Designing a minibinder against DpsA

A tyrosine juts from a helix of the target protein DpsA, with nonpolar side chains nearby and charged ones toward the edges of the site. The binder facing it is a helical miniprotein of 76 residues. Every structure and effect described here is computed, not measured.

Target sequence: MEPFLRGGLLTPIDDISVEAPASNEFNIFLHFVNVLEGIKTQIKNVHWASLKLPNRDKRGAHLYLDDFVEVVGDFQDTVAESATGITGISFDFNTVHGIAFNASSTAELMEYIKSKTIEFYNSLPTSAMYAGIKSETETFINNIVIYIYRFRLTE

Starting binder: SEEERREELRAAFEEEIDDALAGPAGLVEFMRELREDGHDEGLSVLTEVIEAVVDDPDASEETRESARRVLRLAAQ

Predicted structure:
């Protein structure tokens, strides 16, 4: 097999010129795992800060945010497990730190979560390998809808 | 499964439906938002839950009337 030049040095065409599709797709999952980690942190911030502020985000927000952070954590585990199961790539130590964002109400929080989840859902390839994680993401989107309903109607 | 997802939505909406119907303007706004966002399954299930209240002989007339009003306004 004769090498040809790419990027200035002799490089076999099959080895370097193409990022592995599995590596690109793992990074989509890794990014979203980090987004979900930041979401769990901000849920706690909103929950604890809401106890110090006027009661616009009432008992429902206090009670339901504790439950919802567990729903997010369970889904995050599913996303991480799917990443490894689909791509064969394992998470490294110290690669999940969370992506910070600002939200100071349940409404702002839930809008961010909805937006990022839909973005992830739409980024997934259409092949059958992804059918399971797509279905799990649809379930999580339904949970987002359920918790918006709960927050809005228990105020 | 898809059937399980619908049943989870239904159970969650049913659990709080009396509270939701006590604030019908907020419920209408939520349903309009589901439509605008394209959450067709959530809107469909919630509509069914409210329709069941309209037909519920054990519900108060006030609650049934609230359900009818919500369905009418959310369709606009």
């Amino acid at each position: 097999m004769e090498p040809f030049l790419r990027g200035g040095l002799l490089t076999p065409i099959d080895d370097i010129s193409v990022e592995a599709p599995a590596s690109n797709e793992f990074n989509i999952f890794l990014h979203f795992v980090n987004v979900l980690e930041g979401i769990k942190t901000q849920i706690k911030n909103v929950h604890w800060a809401s106890l110090k502020l006027p009661n616009r985000d009432k008992r429902g927000a206090h009670l339901y945010l504790d439950d919802f952070v567990e729903v997010v954590g369970d889904f995050q585990d599913t996303v991480a497990e799917s990443a490894t199961g689909i791509t064969g790539i394992s998470f490294d130590f110290n690669t999940v730190h969370g992506i910070a964002f600002n939200a100071s109400s349940t409404a702002e929080l839930m809008e961010y979560i909805k937006s990022k989840t839909i973005e992830f859902y739409n980024s997934l390839p259409t092949s059958a390998m992804y059918a399971g994680i797509k279905s799990e993401t649809e379930t999580f989107i339904n949970n987002i809808v359920i918790y918006i309903y709960r927050f809005r109607l228990t105020e | 499964s898809e059937e399980e997802r619908r049943e989870e939505l239904r159970a969650a909406f049913e659990e709080e439906i009396d509270d939701a119907l006590a604030g019908p303007a907020g419920l209408v706004e939520f349903m309009r938002e589901l439509r605008e966002d394209g959450h067709d399954e959530g809107l469909s299930v919630l509509t069914e839950v409210i329709e069941a209240v309209v037909d519920d002989p054990d519900a108060s007339e006030e609650t049934r009337e609230s359900a009818r009003r919500v369905l009418r306004l959310a369709a606009q």

That tyrosine is the target's Tyr149. Each round makes one or two substitutions in the binder, always working from the running best, which at first is the starting design.

Round 1. Binder Asp37, in helix 2, forms a salt bridge with target Lys114. Does Asp37Asn make this binder stickier to the target? Prediction: no, much less sticky. Asn37 only grazes the lysine. Asparagine is about the size of aspartate, so the missing charge is the likely cause.

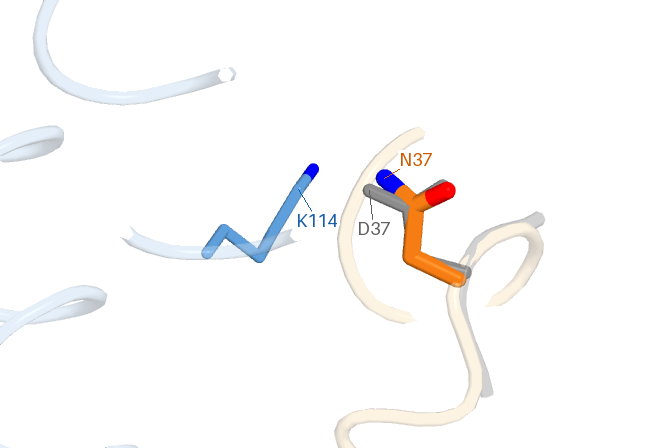
Asp37Asn beside target Lys114, with the old side chain gray, the new one orange and the target residue blue. These views use one predicted model apiece and draw its polar contacts as dashes; the text counts only contacts that most of the models share.

Round 2. Binder Asp19, in helix 1, brushes target Leu153, while Leu34, in helix 2, rests against target Val145. Asp19Asn with Leu34Arg: keep or toss, binding-wise? Prediction: toss; binding worsens sharply. The binder can no longer be placed reliably on the target. A charge forced against valine is a plausible culprit, though the two substitutions cannot be judged separately.

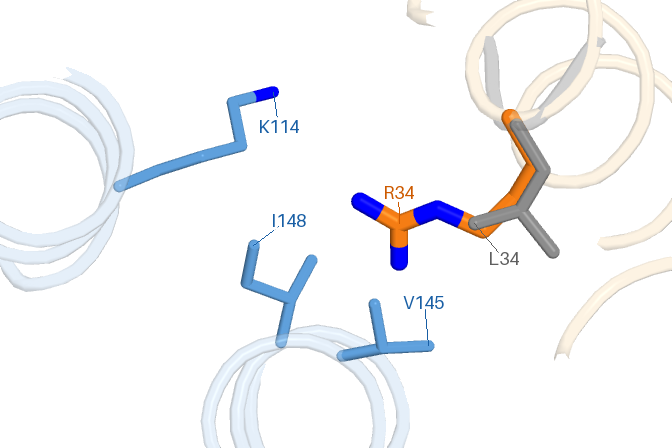
Leu34Arg, laid onto the earlier design's pose, with target Lys114, Val145 and Ile148.

Round 3. Binder Glu41, in helix 3, hydrogen-bonds to target Asn142. Does Glu41Tyr improve binding, or is it a liability? Prediction: it's a liability. Tyr41 finds no lasting partner, although binder Arg5 gains contact with target Asn142, including a backbone hydrogen bond. The rigid ring may fit poorly here, but the contacts do not settle the cause.

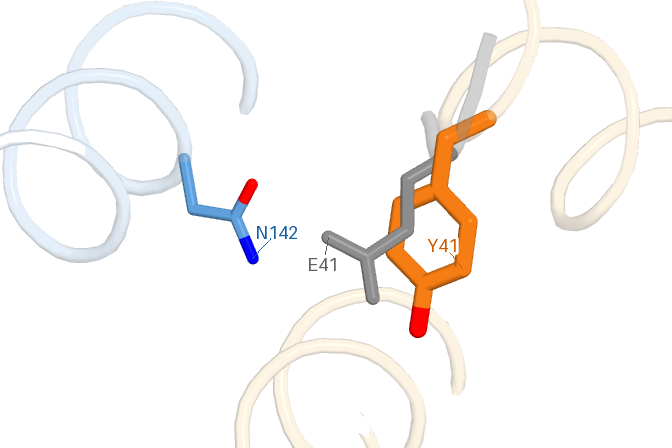
Glu41Tyr with target Asn142.

Round 4. Binder Arg5, in helix 1, makes a salt bridge with target Glu138 and leans on target Thr139. Would you expect Arg5Met to loosen the binder's hold? Prediction: yes, it loosens greatly. No dependable bound arrangement emerges. Methionine is long but uncharged, which suggests that reach alone cannot replace the ion pair.

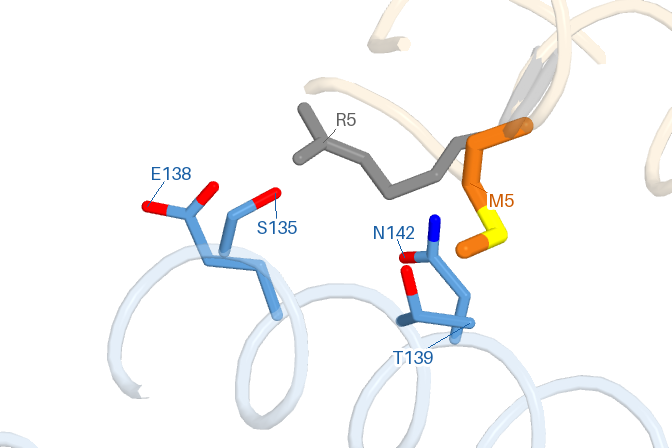
Arg5Met, laid onto the earlier design's pose, with target Ser135, Glu138, Thr139 and Asn142.

Round 5. Binder Glu33, in helix 2, forms a salt bridge with target Arg152. Suppose Glu33Leu were present. Would this become a poorer binder? Prediction: yes, a poorer one. Leu33 merely skims target Lys114, Ile148 and Arg152. Binder Asp37 settles against target Lys114, and binder His39 gains a hydrogen bond to target Asn142, but these apparently do not repay the lost bridge.

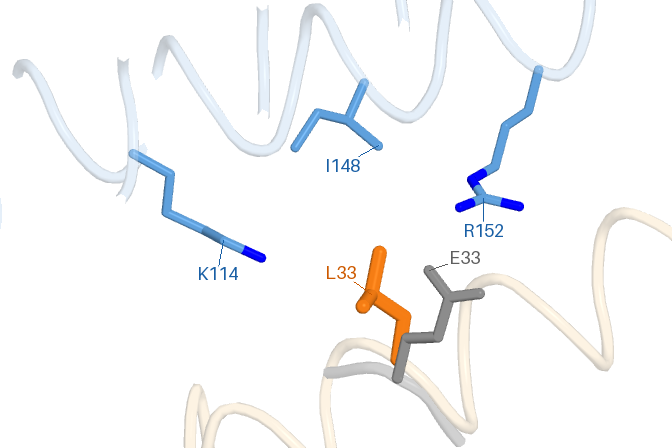
Glu33Leu with target Lys114, Ile148 and Arg152.

Round 6. In binder helix 1, Ala12 touches target Ile146, while Glu16 hydrogen-bonds to target Tyr64 and lies against target Tyr149. Do Ala12Gly and Glu16Lys make the binder stickier? Prediction: no, far less sticky. Gly12 hardly reaches target Ile146 and Tyr149, and Lys16 meets target Tyr149 and Leu153 without the hydrogen bond. Glycine's poor fit to helices, the charge reversal, or both could be responsible.

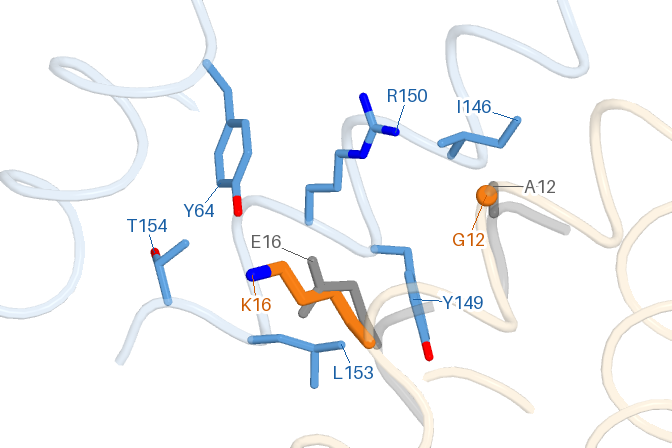
Glu16Lys and Ala12Gly with target residues including Tyr64, Ile146, Tyr149 and Leu153.

Round 7. Binder Leu46, in helix 3, makes only glancing contact with target Tyr149. Leu46Glu: keep or toss? Prediction: toss; binding worsens greatly. The binder's placement becomes uncertain. So little direct contact cannot explain this; perhaps the leucine supports the binder's own core, where a charge would be costly.

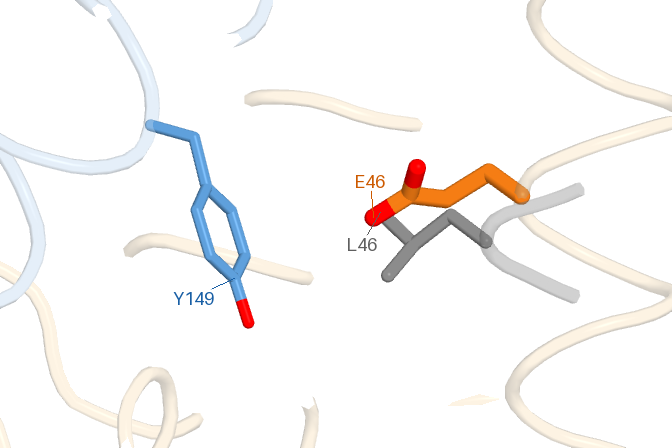
Leu46Glu, laid onto the earlier design's pose, with target Tyr149.

Round 8. The running best still has Arg5, paired with target Glu138 and touching target Thr139. Does Arg5Val improve binding, or is it a liability? Prediction: it's a serious liability. No convincing complex forms. Short, branched valine fares like flexible methionine, pointing to the loss of arginine's charged tip as the shared problem.

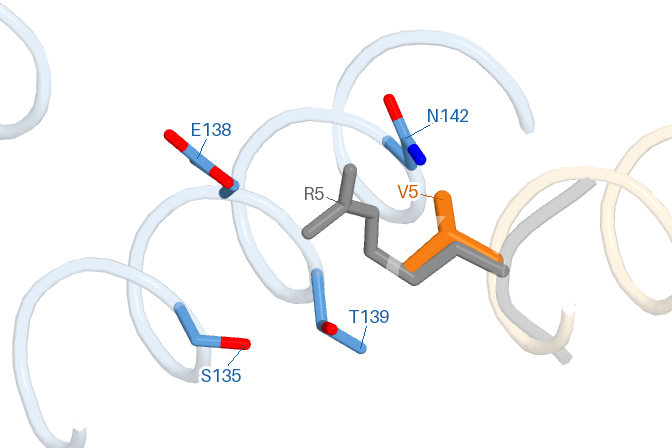
Arg5Val, laid onto the earlier design's pose, with target Ser135, Glu138, Thr139 and Asn142.

Round 9. Binder Glu33 still bridges to target Arg152. Would you expect Glu33Ala to loosen the hold? Prediction: yes, it loosens. Ala33 keeps no consistent contact, and binder Glu16 stops resting against target Tyr149. Both a small and a large nonpolar replacement fall short, so the salt bridge probably matters.

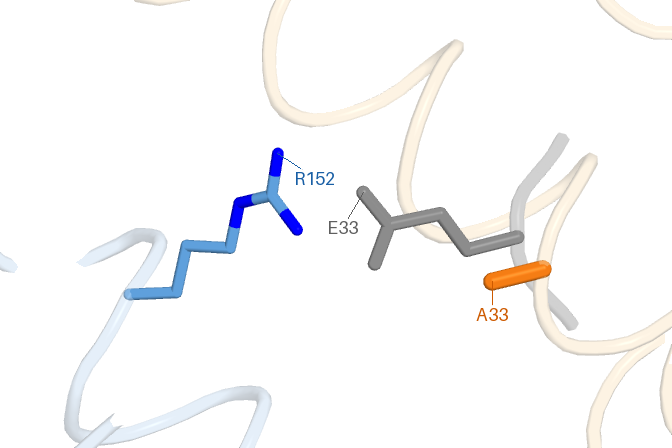
Glu33Ala with target Arg152.

Round 10. Binder Glu16 contacts target Tyr64 and Tyr149, and binder His39, in the loop after helix 2, sits against target Val145. Suppose Glu16Leu and His39Glu were present. Would this become a poorer binder? Prediction: yes, a much poorer one. There is no trustworthy docked structure to inspect. Losing a polar contact or putting an acid beside valine might each contribute.

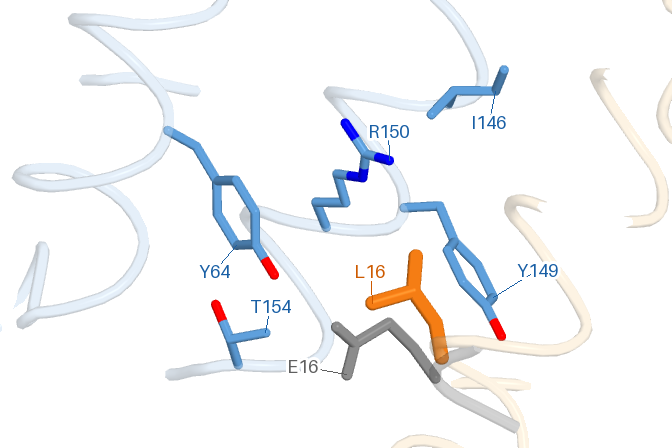
Glu16Leu, laid onto the earlier design's pose, with target residues including Tyr64, Tyr149 and Arg150.

Round 11. Binder Phe13, in helix 1, presses against target Tyr149 and shares a backbone hydrogen bond with it; binder His39 touches target Val145. Do Phe13Leu and His39Ser make the binder stickier? Prediction: no, much less sticky. Leu13 still meets target Tyr149 and Ser39 grazes it, but the binder shifts. Its Arg5 loses target Glu138 and Thr139, and its Leu9 loses target Asn142. One or both of the larger side chains may help keep the binder in register.

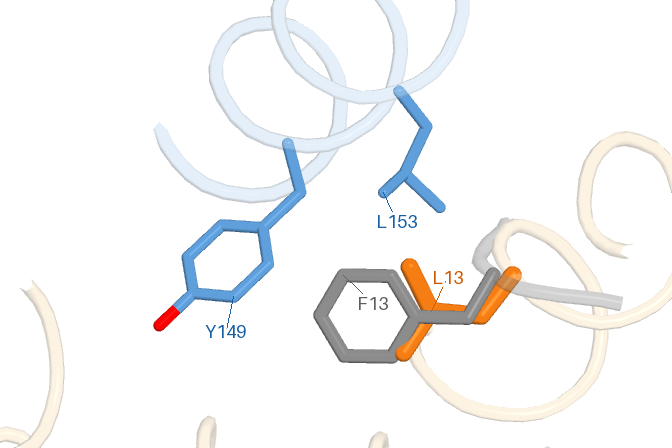
Phe13Leu, with the old binder laid onto the new pose, beside target Tyr149 and Leu153.

Round 12. Binder Glu41 retains its hydrogen bond to target Asn142. Glu41Met: keep or toss? Prediction: keep; binding improves. Met41 only brushes that asparagine, and binder His39 takes over hydrogen bonding to it. The acid appears dispensable, and flexible methionine may be easier to accommodate than tyrosine. Glu41Met joins the running best.

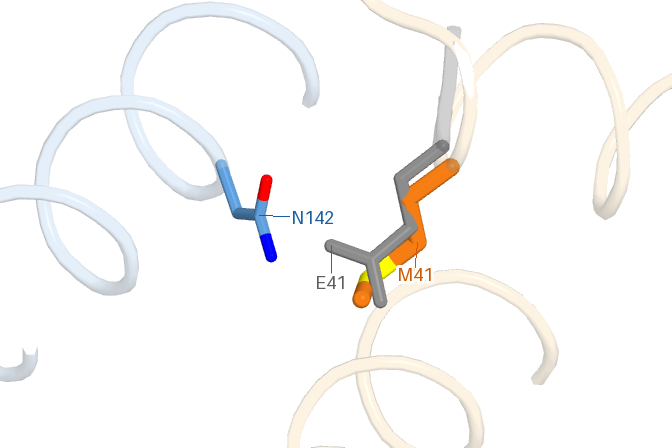
Glu41Met with target Asn142.

Round 13. Binder Glu8, in helix 1, lightly contacts target Thr139 and Ile146. Does Glu8Tyr improve binding, or is it a liability? Prediction: it's a liability. Tyr8 hydrogen-bonds to target Asn143 and nestles against it and target Ile146, but binder Arg5 loses its snug fit against target Glu138. That disturbance may outweigh the new contacts.

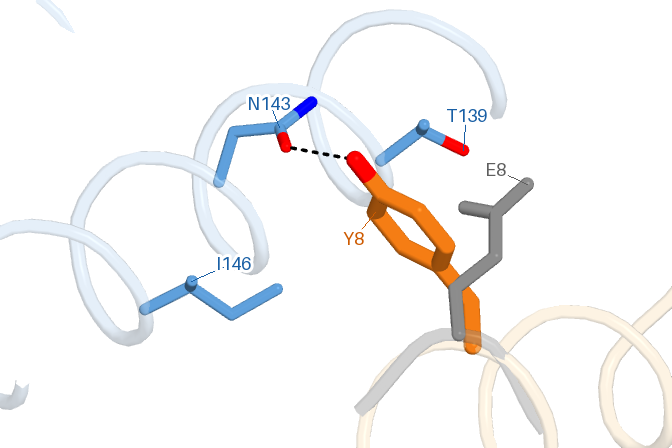
Glu8Tyr with target Thr139, Asn143 and Ile146.

Round 14. Binder Leu9, in helix 1, fits against target Asn142 and Ile146. Would you expect Leu9Lys to loosen the hold? Prediction: yes, severely. The binder finds no well-defined position, probably because lysine would have to bury its charge against the isoleucine.

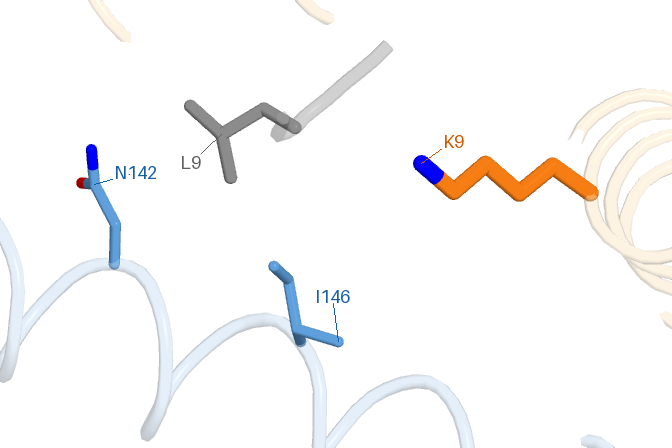
Leu9Lys, laid onto the earlier design's pose, with target Asn142 and Ile146.

Round 15. In the running best, Glu16 lies against target Tyr149, which binder Leu46 just reaches. Suppose Glu16Ile and Leu46Glu were present. Would this become a poorer binder? Prediction: yes, a far poorer one. Its placement is again unreliable. Leu46Glu alone has that effect in round 7, so this pair reveals little about Glu16Ile.

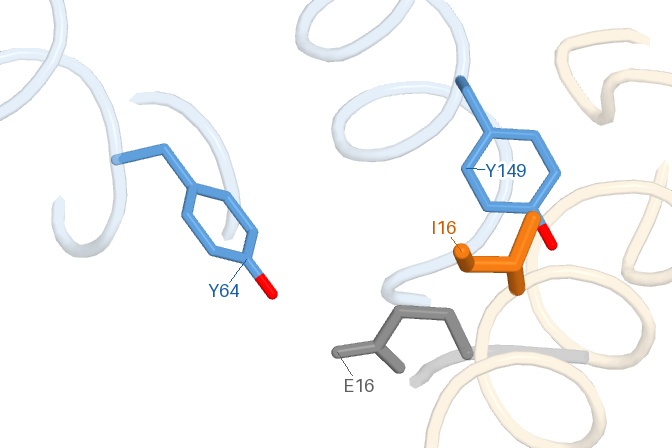
Glu16Ile, laid onto the earlier design's pose, with target Tyr64 and Tyr149.

Round 16. Binder His39 now hydrogen-bonds to target Asn142 and touches target Val145, while binder Gly42, in helix 3, has no persistent target contact. Do His39Leu and Gly42Ala make the binder stickier? Prediction: yes, stickier. Leu39 reaches target Ile141, and Ala42 covers target Val145. Broader nonpolar coverage and a steadier helix are plausible reasons, though neither substitution is tested alone. Both join Met41 in the running best.

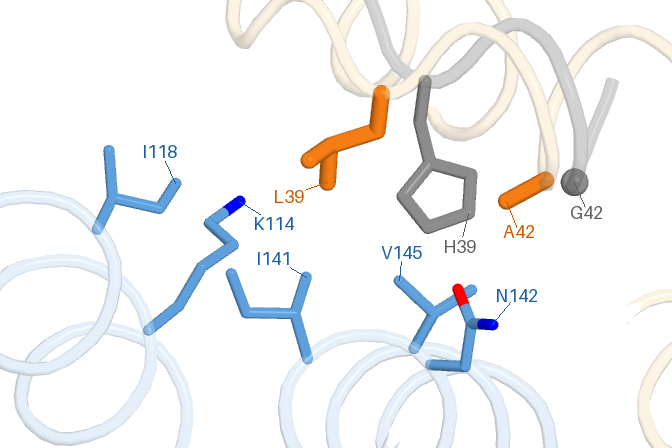
His39Leu and Gly42Ala with target residues including Ile141, Asn142 and Val145.

Round 17. Binder Leu9 still rests against target Asn142 and Ile146. Leu9Met: keep or toss? Prediction: toss; binding worsens. Met9 keeps both partners and adds target Val145, and binder Glu16 gains target Leu153, yet binder Leu39 loses target Ile141. The longer side chain may upset the neighboring fit.

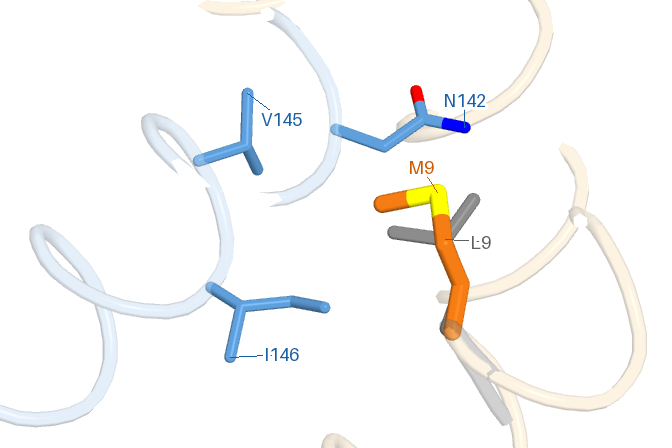
Leu9Met with target Asn142, Val145 and Ile146.

Round 18. Ser1, at the binder's tip, has no regular target partner, and binder Leu27, in helix 2, skims target Leu153. Does Ser1Gly with Leu27Gln improve binding, or is it a liability? Prediction: neither; it's about neutral. Gln27 touches and hydrogen-bonds to target Tyr149, and binder Glu16 gains target Leu153, while binder Phe13 loses its backbone hydrogen bond to the tyrosine. The gains and loss may cancel, and the running best stays as it is.

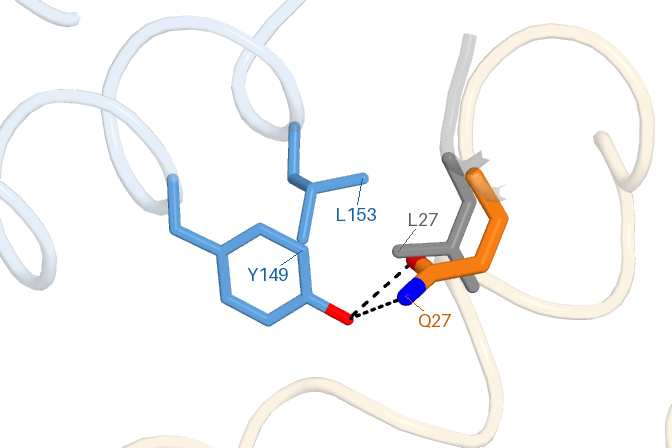
Leu27Gln with target Tyr149 and Leu153.

The best design overall comes from round 16. It carries Glu41Met, His39Leu and Gly42Ala, has a confidently modelled interface, and is predicted to bind far better than the start.

Final binder: SEEERREELRAAFEEEIDDALAGPAGLVEFMRELREDGLDMALSVLTEVIEAVVDDPDASEETRESARRVLRLAAQ

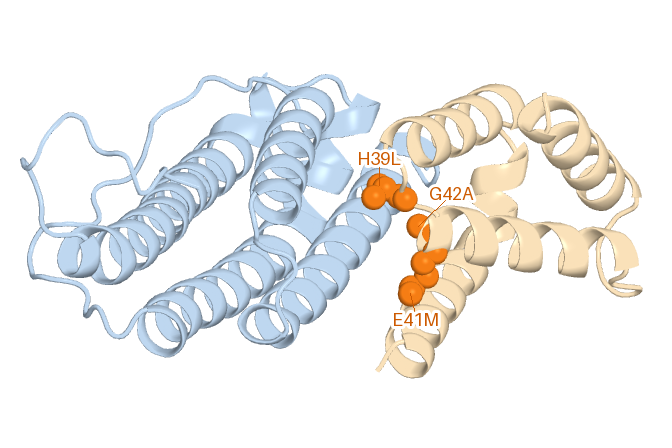
The whole final complex, with the target pale blue, the binder pale orange and the side chains that differ from the start as orange spheres.

For this target, the predictions favor a nonpolar center bordered by salt bridges. In the center, binder Phe13 and Phe30 meet target Tyr149 and Val145, binder Leu9 and Ala12 cover target Ile146, and binder Leu34 rests on target Val145. At position 9, leucine is preferred even to methionine. Binder Leu39 and Ala42, favored as a pair, extend the nonpolar surface, and position 41 does better with methionine than with glutamate or tyrosine.

Around the edge, the predictions favor binder Arg5 opposite target Glu138, binder Asp37 opposite target Lys114, and binder Glu33 opposite target Arg152. Binder Glu16 is safest retained, though it is never changed alone. They argue against neutralizing the three bridges, against charge at binder positions 9, 46 and possibly 34, and against adding contacts at the expense of existing ones.